Client: The target is the UPF0538 protein C2orf76 homolog.

Target sequence: MMPGGATVTVRLVRSFEHRNFRPVVYHGVNLDQTVREFIVQINEDIPHRAALPLPFKKYSYDTLKIIHQPHGAKTNELVVGLEDDERLILAPGGTLREAGVAHETELAFFCHKDYQTYKANPVSKW

Starting minibinder: SGEERREEKEVYKRIARRMKPVFEKKTDKQLIGILIFAKEKFDSPDLYEELLKVIVEVLKKNAAQQ

Here is the predicted structure of the unmutated complex.
Amino acid sequence: MMPGGATVTVRLVRSFEHRNFRPVVYHGVNLDQTVREFIVQINEDIPHRAALPLPFKKYSYDTLKIIHQPHGAKTNELVVGLEDDERLILAPGGTLREAGVAHETELAFFCHKDYQTYKANPVSKW
Amino acid sequence: SGEERREEKEVYKRIARRMKPVFEKKTDKQLIGILIFAKEKFDSPDLYEELLKVIVEVLKKNAAQQ
Repeated sequence: MMPGGATVTVRLVRSFEHRNFRPVVYHGVNLDQTVREFIVQINEDIPHRAALPLPFKKYSYDTLKIIHQPHGAKTNELVVGLEDDERLILAPGGTLREAGVAHETELAFFCHKDYQTYKANPVSKW
Repeated sequence: SGEERREEKEVYKRIARRMKPVFEKKTDKQLIGILIFAKEKFDSPDLYEELLKVIVEVLKKNAAQQ
């Protein structure tokens, strides 16, 4: 692990119901930046990623949630667990480190409105 | 890029592997239903491929225990 940098995987979630997501791996992430700053970083990066299909570049992402921590939260959901939003959704004003993000943490990045709609009526047979 | 593709596939392998305990709690009929759903609804063939590998392992294990 390099000082001042962490590897963080971000799942760009376009559809919860259909499990449409793409993972993007970020290396050298400054964990002492704010969540708000990291959200800006991801949104500025997305248009430049040749491997991302156009629908993922056009979709609006505003919310990060922890889906896996090496020594903490884990999920048995394919896309994102629906539990513990208060603890696992990253508050924009705090740092990534304060929010529980560390080396090899995995995050979901999604539209809050679509997430809340899905939570109200999840249609999964898993 | 080729590096981004390789990293994406490694993430899918890891995700699929973590689902194994969930799949182990399903009946063979439920597992086949999951594969049908995934083939129809997923927009990533690579994710489908990795899930298929894990589900086949569970189905083979179930068959060996009968």

Consultant: All structures and binding outcomes here are computed predictions, not assay measurements.

Client: The first step puts phenylalanine in place of the binder's Ser1, asparagine in place of Ile15 and tyrosine in place of Arg18. Ser1 has no lasting contact, Ile15 rests on target Arg11 and Phe21, and Arg18 engages target His68 and Glu106. What would you expect for binding?

Consultant: I would expect a large weakening. Asn15 hydrogen-bonds to target Arg11 and Glu106 but leaves Phe21, while Tyr18 trades the Glu106 salt bridge for a hydrogen bond. Phe1 stays unengaged. The new bonds seem poor compensation for the lost packing and charge.

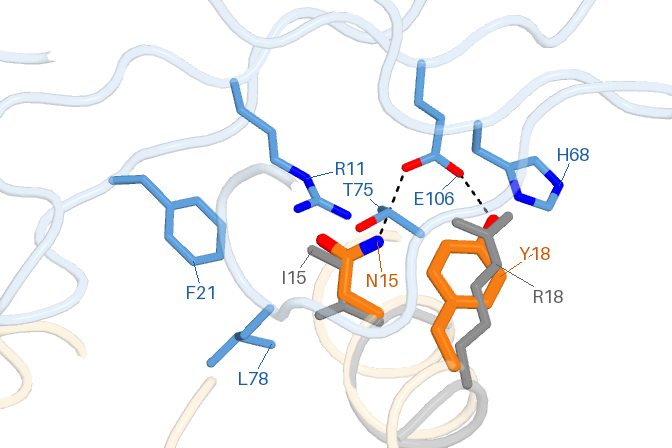
Tyrosine in place of Arg18 and asparagine in place of Ile15 (old gray, new orange), near target Arg11, Phe21 and Glu106 (blue). The close-ups each come from a single predicted structure, whose polar contacts are dashed; a bond that most other predictions lack is treated as absent in the text.

Client: Can glutamate in place of Lys41, which touches target His18, out-bind the incumbent, our best design so far?

Consultant: No, it is predicted to fall short. Glu41 hydrogen-bonds to His18, but binder Tyr12 and Lys26 release target Phe21 and Trp126, which may outweigh that gain.

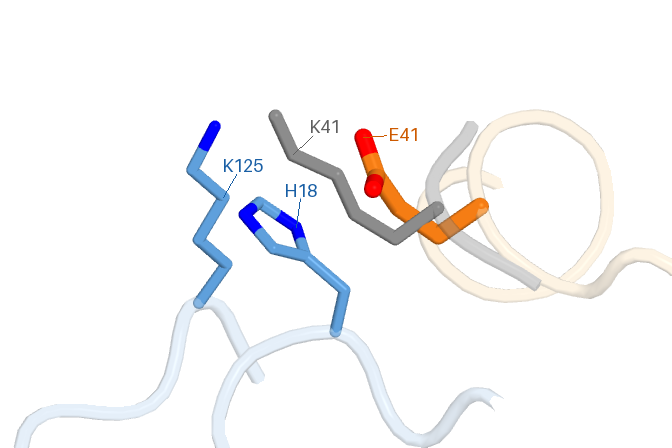
Glutamate in place of Lys41, near target His18 and Lys125.

Client: Leu47 lies against target Phe21. Is the binder better with glutamate in its place?

Consultant: No, it is modelled as much poorer. Glu47 still meets Phe21, but burying a charge against that ring is probably costly. Binder Lys26 and Lys41 also lose contacts.

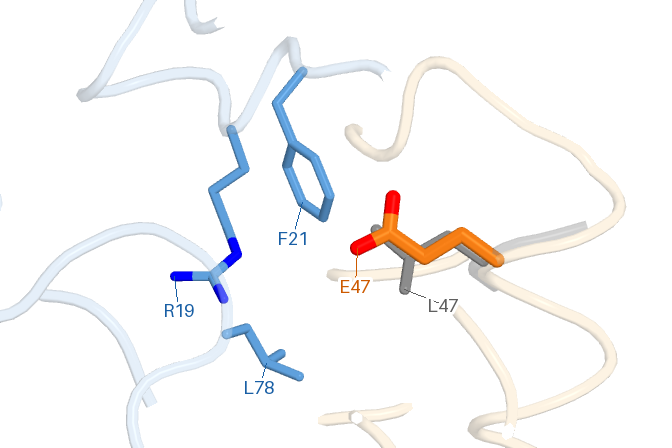
Glutamate in place of Leu47, near target Arg19, Phe21 and Leu78.

Client: How would glycine in place of Arg14, methionine in place of Phe42 and lysine in place of Leu47 change the interaction? On the target, Arg14 pairs with Glu106, Phe42 touches Arg19, Leu78 and Trp126, and Leu47 meets Phe21.

Consultant: They are expected to weaken it greatly. Gly14 loses the salt bridge, Met42 only grazes Leu78, and Lys47 hydrogen-bonds to the target backbone. Charge beside Phe21 may again hurt, though any of the three could contribute.

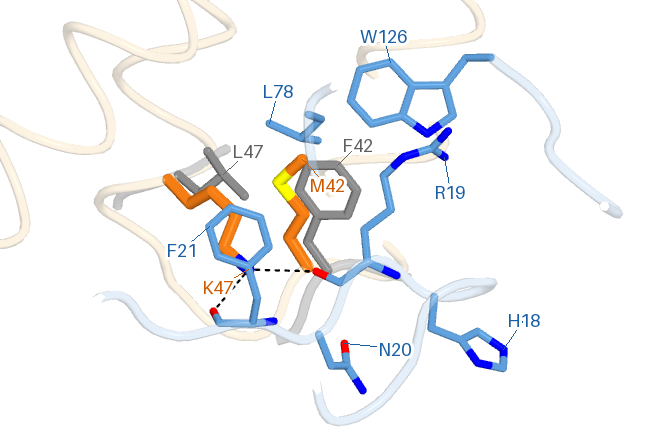
Lysine in place of Leu47 and methionine in place of Phe42, near target Arg19, Phe21 and Leu78.

Client: What do you expect from asparagine in place of Ser44, a loop residue that just brushes target Arg22?

Consultant: Stronger predicted binding, making this the incumbent. Asn44 settles against Arg22, and binder Lys41 and Phe42 gain backbone hydrogen bonds to target Asn20. A better-seated loop apparently outweighs losses elsewhere, including salt bridges from binder Glu8 and Asp43.

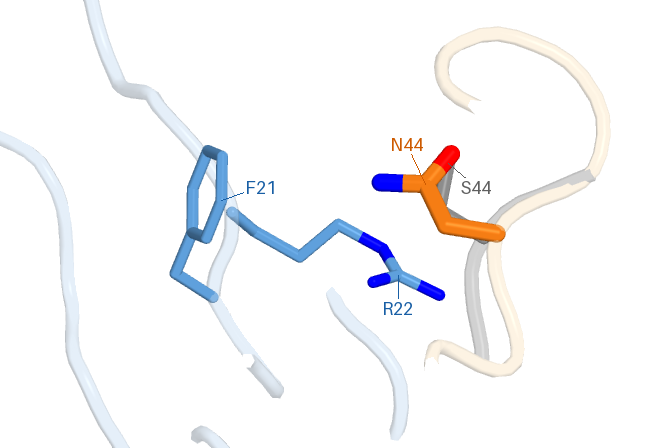
Asparagine in place of Ser44, near target Phe21 and Arg22.

Client: Can methionine in place of Ile15, which contacts target Arg11 and Phe21, beat that incumbent?

Consultant: No, its computed binding is weaker. Met15 keeps both partners and, along with binder Leu51, reaches target Leu78. The contacts don't explain the decline.

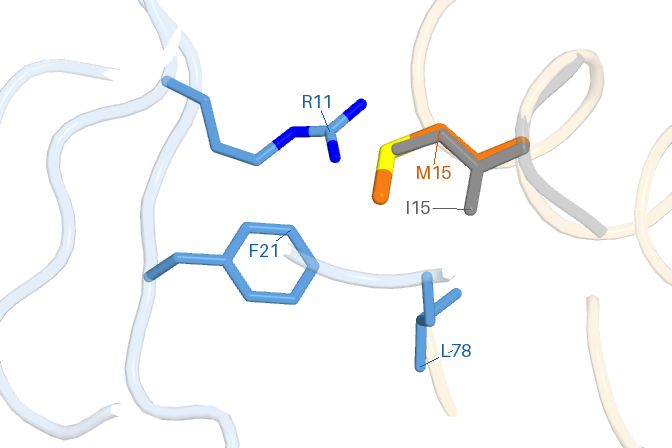
Methionine in place of Ile15, near target Arg11, Phe21 and Leu78.

Client: This step combines methionine in place of Ile15 with tyrosine in place of Lys20 and methionine in place of Phe42. Ile15 sits as before, Lys20 has no regular partner, and Phe42 lies on target Arg19, Leu78 and Trp126. Is this a better binder?

Consultant: Yes, it is predicted to be better, and all three replacements carry forward. Met15 adds target Leu78 as Met42 gives it up, while Tyr20 stays off the target. Binder Tyr12, Met19 and Phe37 gain contacts. Since Met15 alone does worse, the methionines may complement each other, but Tyr20 could matter too.

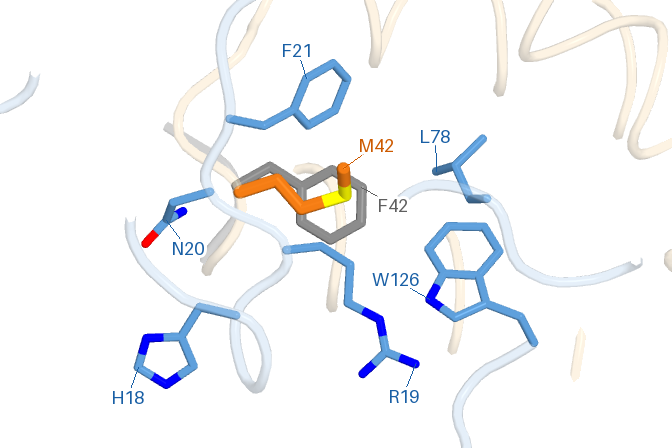
Methionine in place of Phe42, near target Arg19, Leu78 and Trp126.

Client: How would glutamate in place of Val11, asparagine in place of Arg14 and threonine in place of Met42 affect binding? On the target, Val11 covers Thr9 and Pro23, Arg14 pairs with Glu106, and Met42 touches Arg19 and Trp126.

Consultant: The prediction is a sharp weakening. Glu11 hydrogen-bonds to Thr9 but brings negative charge near Glu106, just as Asn14 abandons the salt bridge. Thr42 loses Trp126. Repulsion and reduced packing plausibly combine.

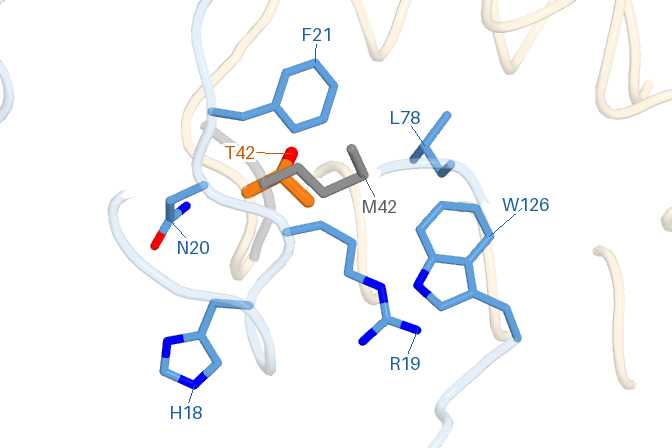
Threonine in place of Met42, near target Arg19, Asn20 and Trp126.

Client: What should asparagine in place of Glu4, leucine in place of Tyr12 and threonine in place of Val22 do? Glu4 pairs with target Arg49, Tyr12 lies on target Phe21 and Pro23, and Val22 meets target Asn76.

Consultant: They are predicted to weaken binding. Leu12 keeps only Pro23, and Asn4 and Thr22 make glancing contacts. Binder Glu8 takes over the Arg49 salt bridge, so thinner packing may be the larger cost.

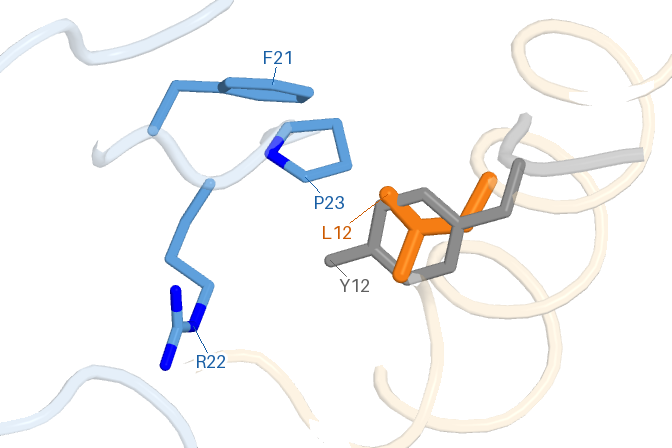
Leucine in place of Tyr12, near target Phe21 and Pro23.

Client: Can serine in place of Val22, isoleucine in place of Lys26 and alanine in place of Asp43 out-bind the incumbent? The old residues contact target Asn76, Trp126 and Arg22, respectively.

Consultant: No, the design falls far short in the prediction. Ala43 preserves the backbone hydrogen bond, but Ser22 scarcely reaches Asn76, and Ile26 neither bonds to nor rests on Trp126. Those losses are plausible causes.

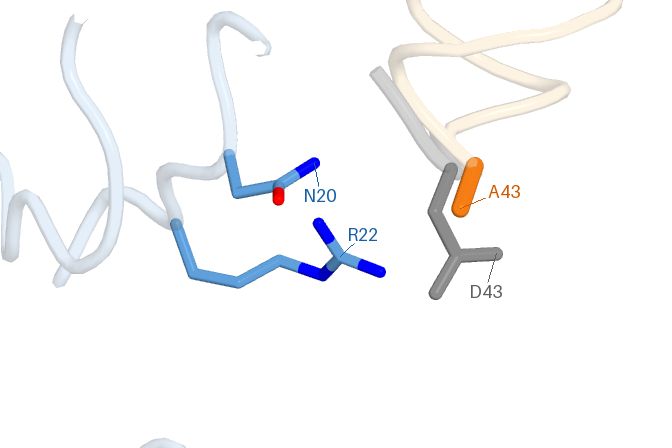
Alanine in place of Asp43, near target Asn20 and Arg22.

Client: Take tyrosine in place of both Val11 and Val22, and asparagine in place of Phe37. The valines touch target Thr9, Pro23 and Asn76, while Phe37 spans target His18, Arg19, Lys125 and Trp126. Is that version better?

Consultant: No, its modelled binding is far poorer. Tyr11 hydrogen-bonds to target Arg11 and Glu106, but binder Arg14 loses its salt bridge. Tyr22 skims Asn76, and Asn37 retains only Trp126, probably too small to replace the ring.

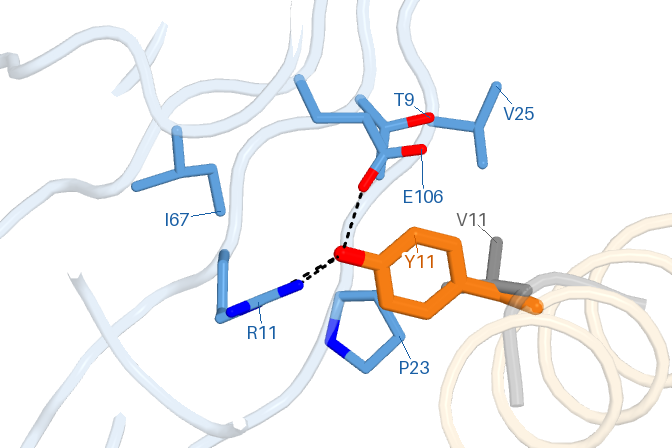
Tyrosine in place of Val11, near target Thr9, Arg11, Pro23 and Glu106.

Client: Glu7 rests on target Val25 and His27, hydrogen-bonding to the latter. How would tyrosine in its place change things?

Consultant: It would greatly weaken predicted binding. Tyr7 keeps Val25 but loses His27, and binder Glu8 and Tyr12 shed contacts too. The bulky ring may disturb how the first helix sits.

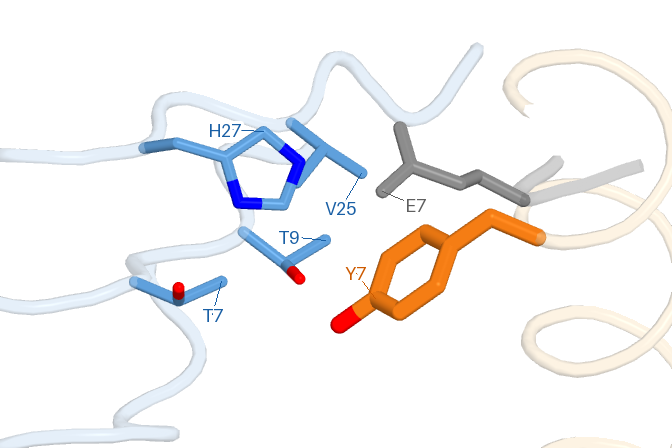
Tyrosine in place of Glu7, near target Val25 and His27.

Client: What would you expect from aspartate in place of that same Glu7, arginine in place of Glu8 and proline in place of Met19? Glu8 touches target Pro23, and Met19 lies against target Asn76, Leu78 and Trp126.

Consultant: Binding is predicted to be much weaker. Asp7 keeps the hydrogen bond to target His27, but Arg8 and Pro19 hardly touch the target, and binder Lys26 lets go of Trp126. Proline removes a long nonpolar side chain and may also distort the helix.

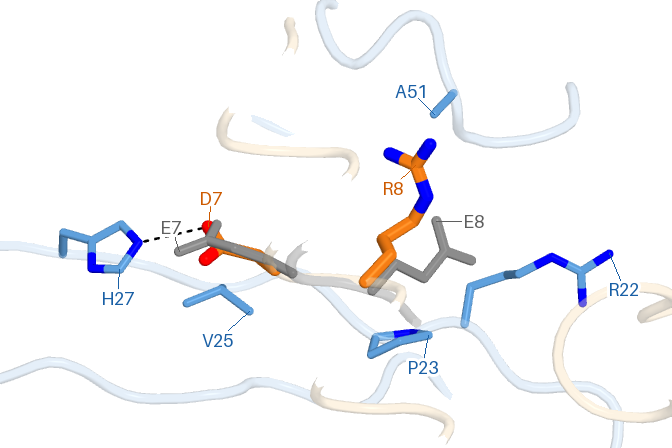
Aspartate in place of Glu7 and arginine in place of Glu8, near target Pro23, Val25 and His27.

Client: Can asparagine in place of Glu4, phenylalanine in place of Arg14 and threonine in place of Met15 surpass the incumbent? Glu4 and Arg14 pair with target Arg49 and Glu106, and Met15 covers target Arg11, Phe21 and Leu78.

Consultant: No, computed binding drops steeply. Both salt bridges go, Phe14 leans on target His68, and Thr15 offers just a hydrogen bond to Arg11. As with asparagine, a small polar residue at binder position 15 seems a poor substitute for packing.

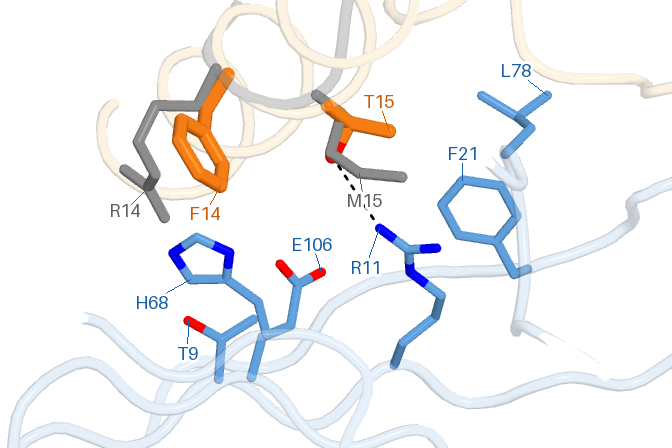
Threonine in place of Met15 and phenylalanine in place of Arg14, near target Arg11, His68 and Glu106.

Client: Is the binder better with leucine in place of Val11, histidine in place of Arg18 and tryptophan in place of Met42? On the target, Val11 meets Thr9 and Pro23, Arg18 meets His68 and Glu106, and Met42 meets Arg19 and Trp126.

Consultant: No, it is predicted to be far poorer. No reliable bound arrangement emerges, so contacts cannot explain why.

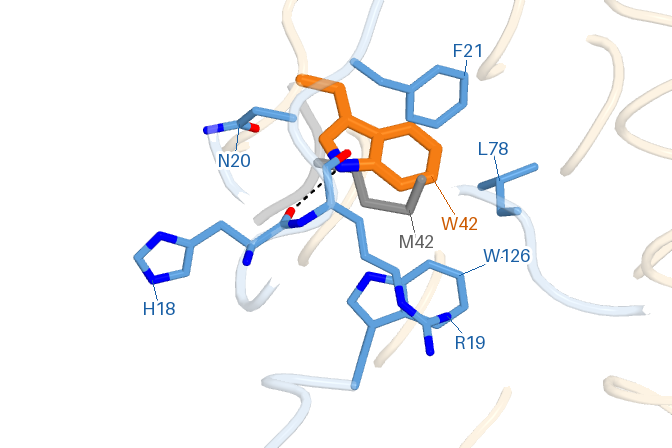
Tryptophan in place of Met42, with target Arg19, Leu78 and Trp126.

Client: How would phenylalanine in place of Arg14, alanine in place of Arg18 and methionine in place of Leu47 alter the interaction? Both arginines pair with target Glu106, and Leu47 touches target Phe21.

Consultant: The expected weakening is large. Met47 still rests on Phe21, but neither Phe14 nor Ala18 holds a contact. Losing both salt bridges is the likeliest cause.

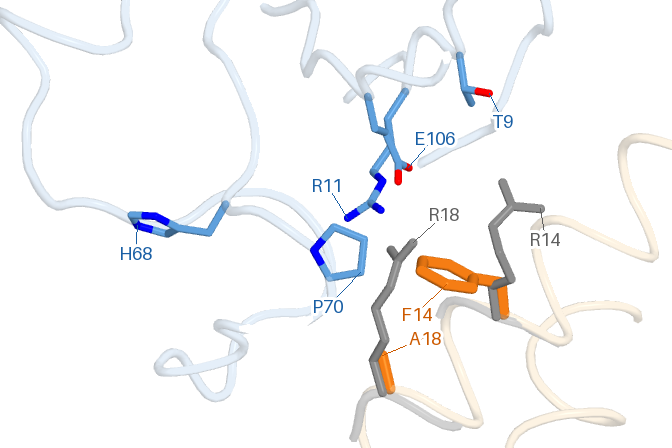
Alanine in place of Arg18 and phenylalanine in place of Arg14, near target His68 and Glu106.

Client: What should tyrosine in place of Val22, lysine in place of Gly33 and asparagine in place of Phe37 do? Val22 touches target Asn76, Gly33 has no stable partner, and Phe37 spans target His18, Arg19, Lys125 and Trp126.

Consultant: They are expected to weaken binding a great deal. Tyr22 and Lys33 find no lasting contact, and Asn37 again keeps only Trp126, which binder Met19 and Phe23 now lose. Packing around that tryptophan appears to loosen.

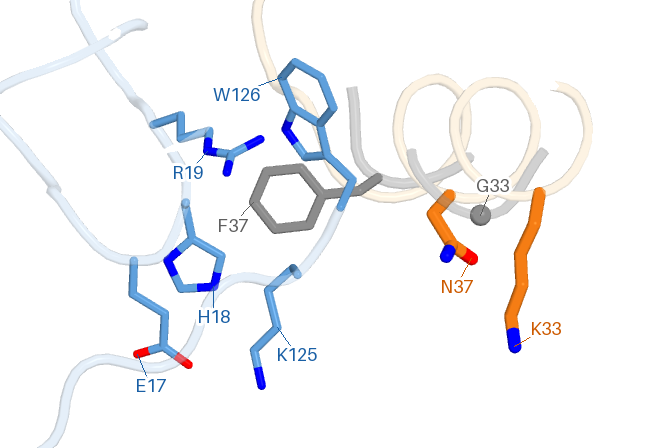
Asparagine in place of Phe37 and lysine in place of Gly33, near target His18, Arg19, Lys125 and Trp126.

Client: Which design is best overall?

Consultant: The incumbent from the seventh step, predicted to bind far better than the start. It has methionine in place of both Ile15 and Phe42, tyrosine in place of Lys20 and asparagine in place of Ser44.

Its sequence: SGEERREEKEVYKRMARRMYPVFEKKTDKQLIGILIFAKEKMDNPDLYEELLKVIVEVLKKNAAQQ

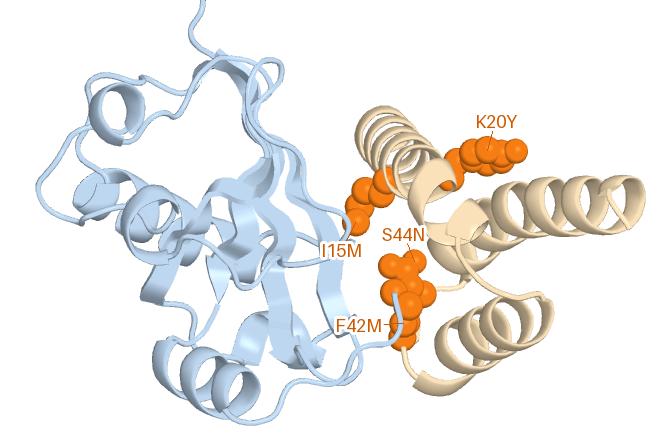
The final complex, with the target pale blue, the binder pale orange and side chains that differ from the start as orange spheres.

Client: What does this target want from a binder?

Consultant: The predictions favor nonpolar and aromatic packing around target Phe21, Leu78 and Trp126, supplied by binder Tyr12, Met15, Met19, Phe37, Met42 and Leu47. Around that patch, they favor binder arginines at 14 and 18 for target Glu106, Glu7 for target His27, Lys26 for the backbone of target Trp126, and Asn44 for target Arg22. Compact valines seem to suit binder positions 11 and 22.

Single replacements support binder Glu7, Lys41, Asn44 and Leu47 most directly. The rest is inferred from combined changes, and Met15 is favored only alongside Tyr20 and Met42. The predictions argue against charge at binder position 47, a bulky ring at 7, proline at 19, acid near target Glu106, and trading broad packing for small polar side chains, even ones that add hydrogen bonds.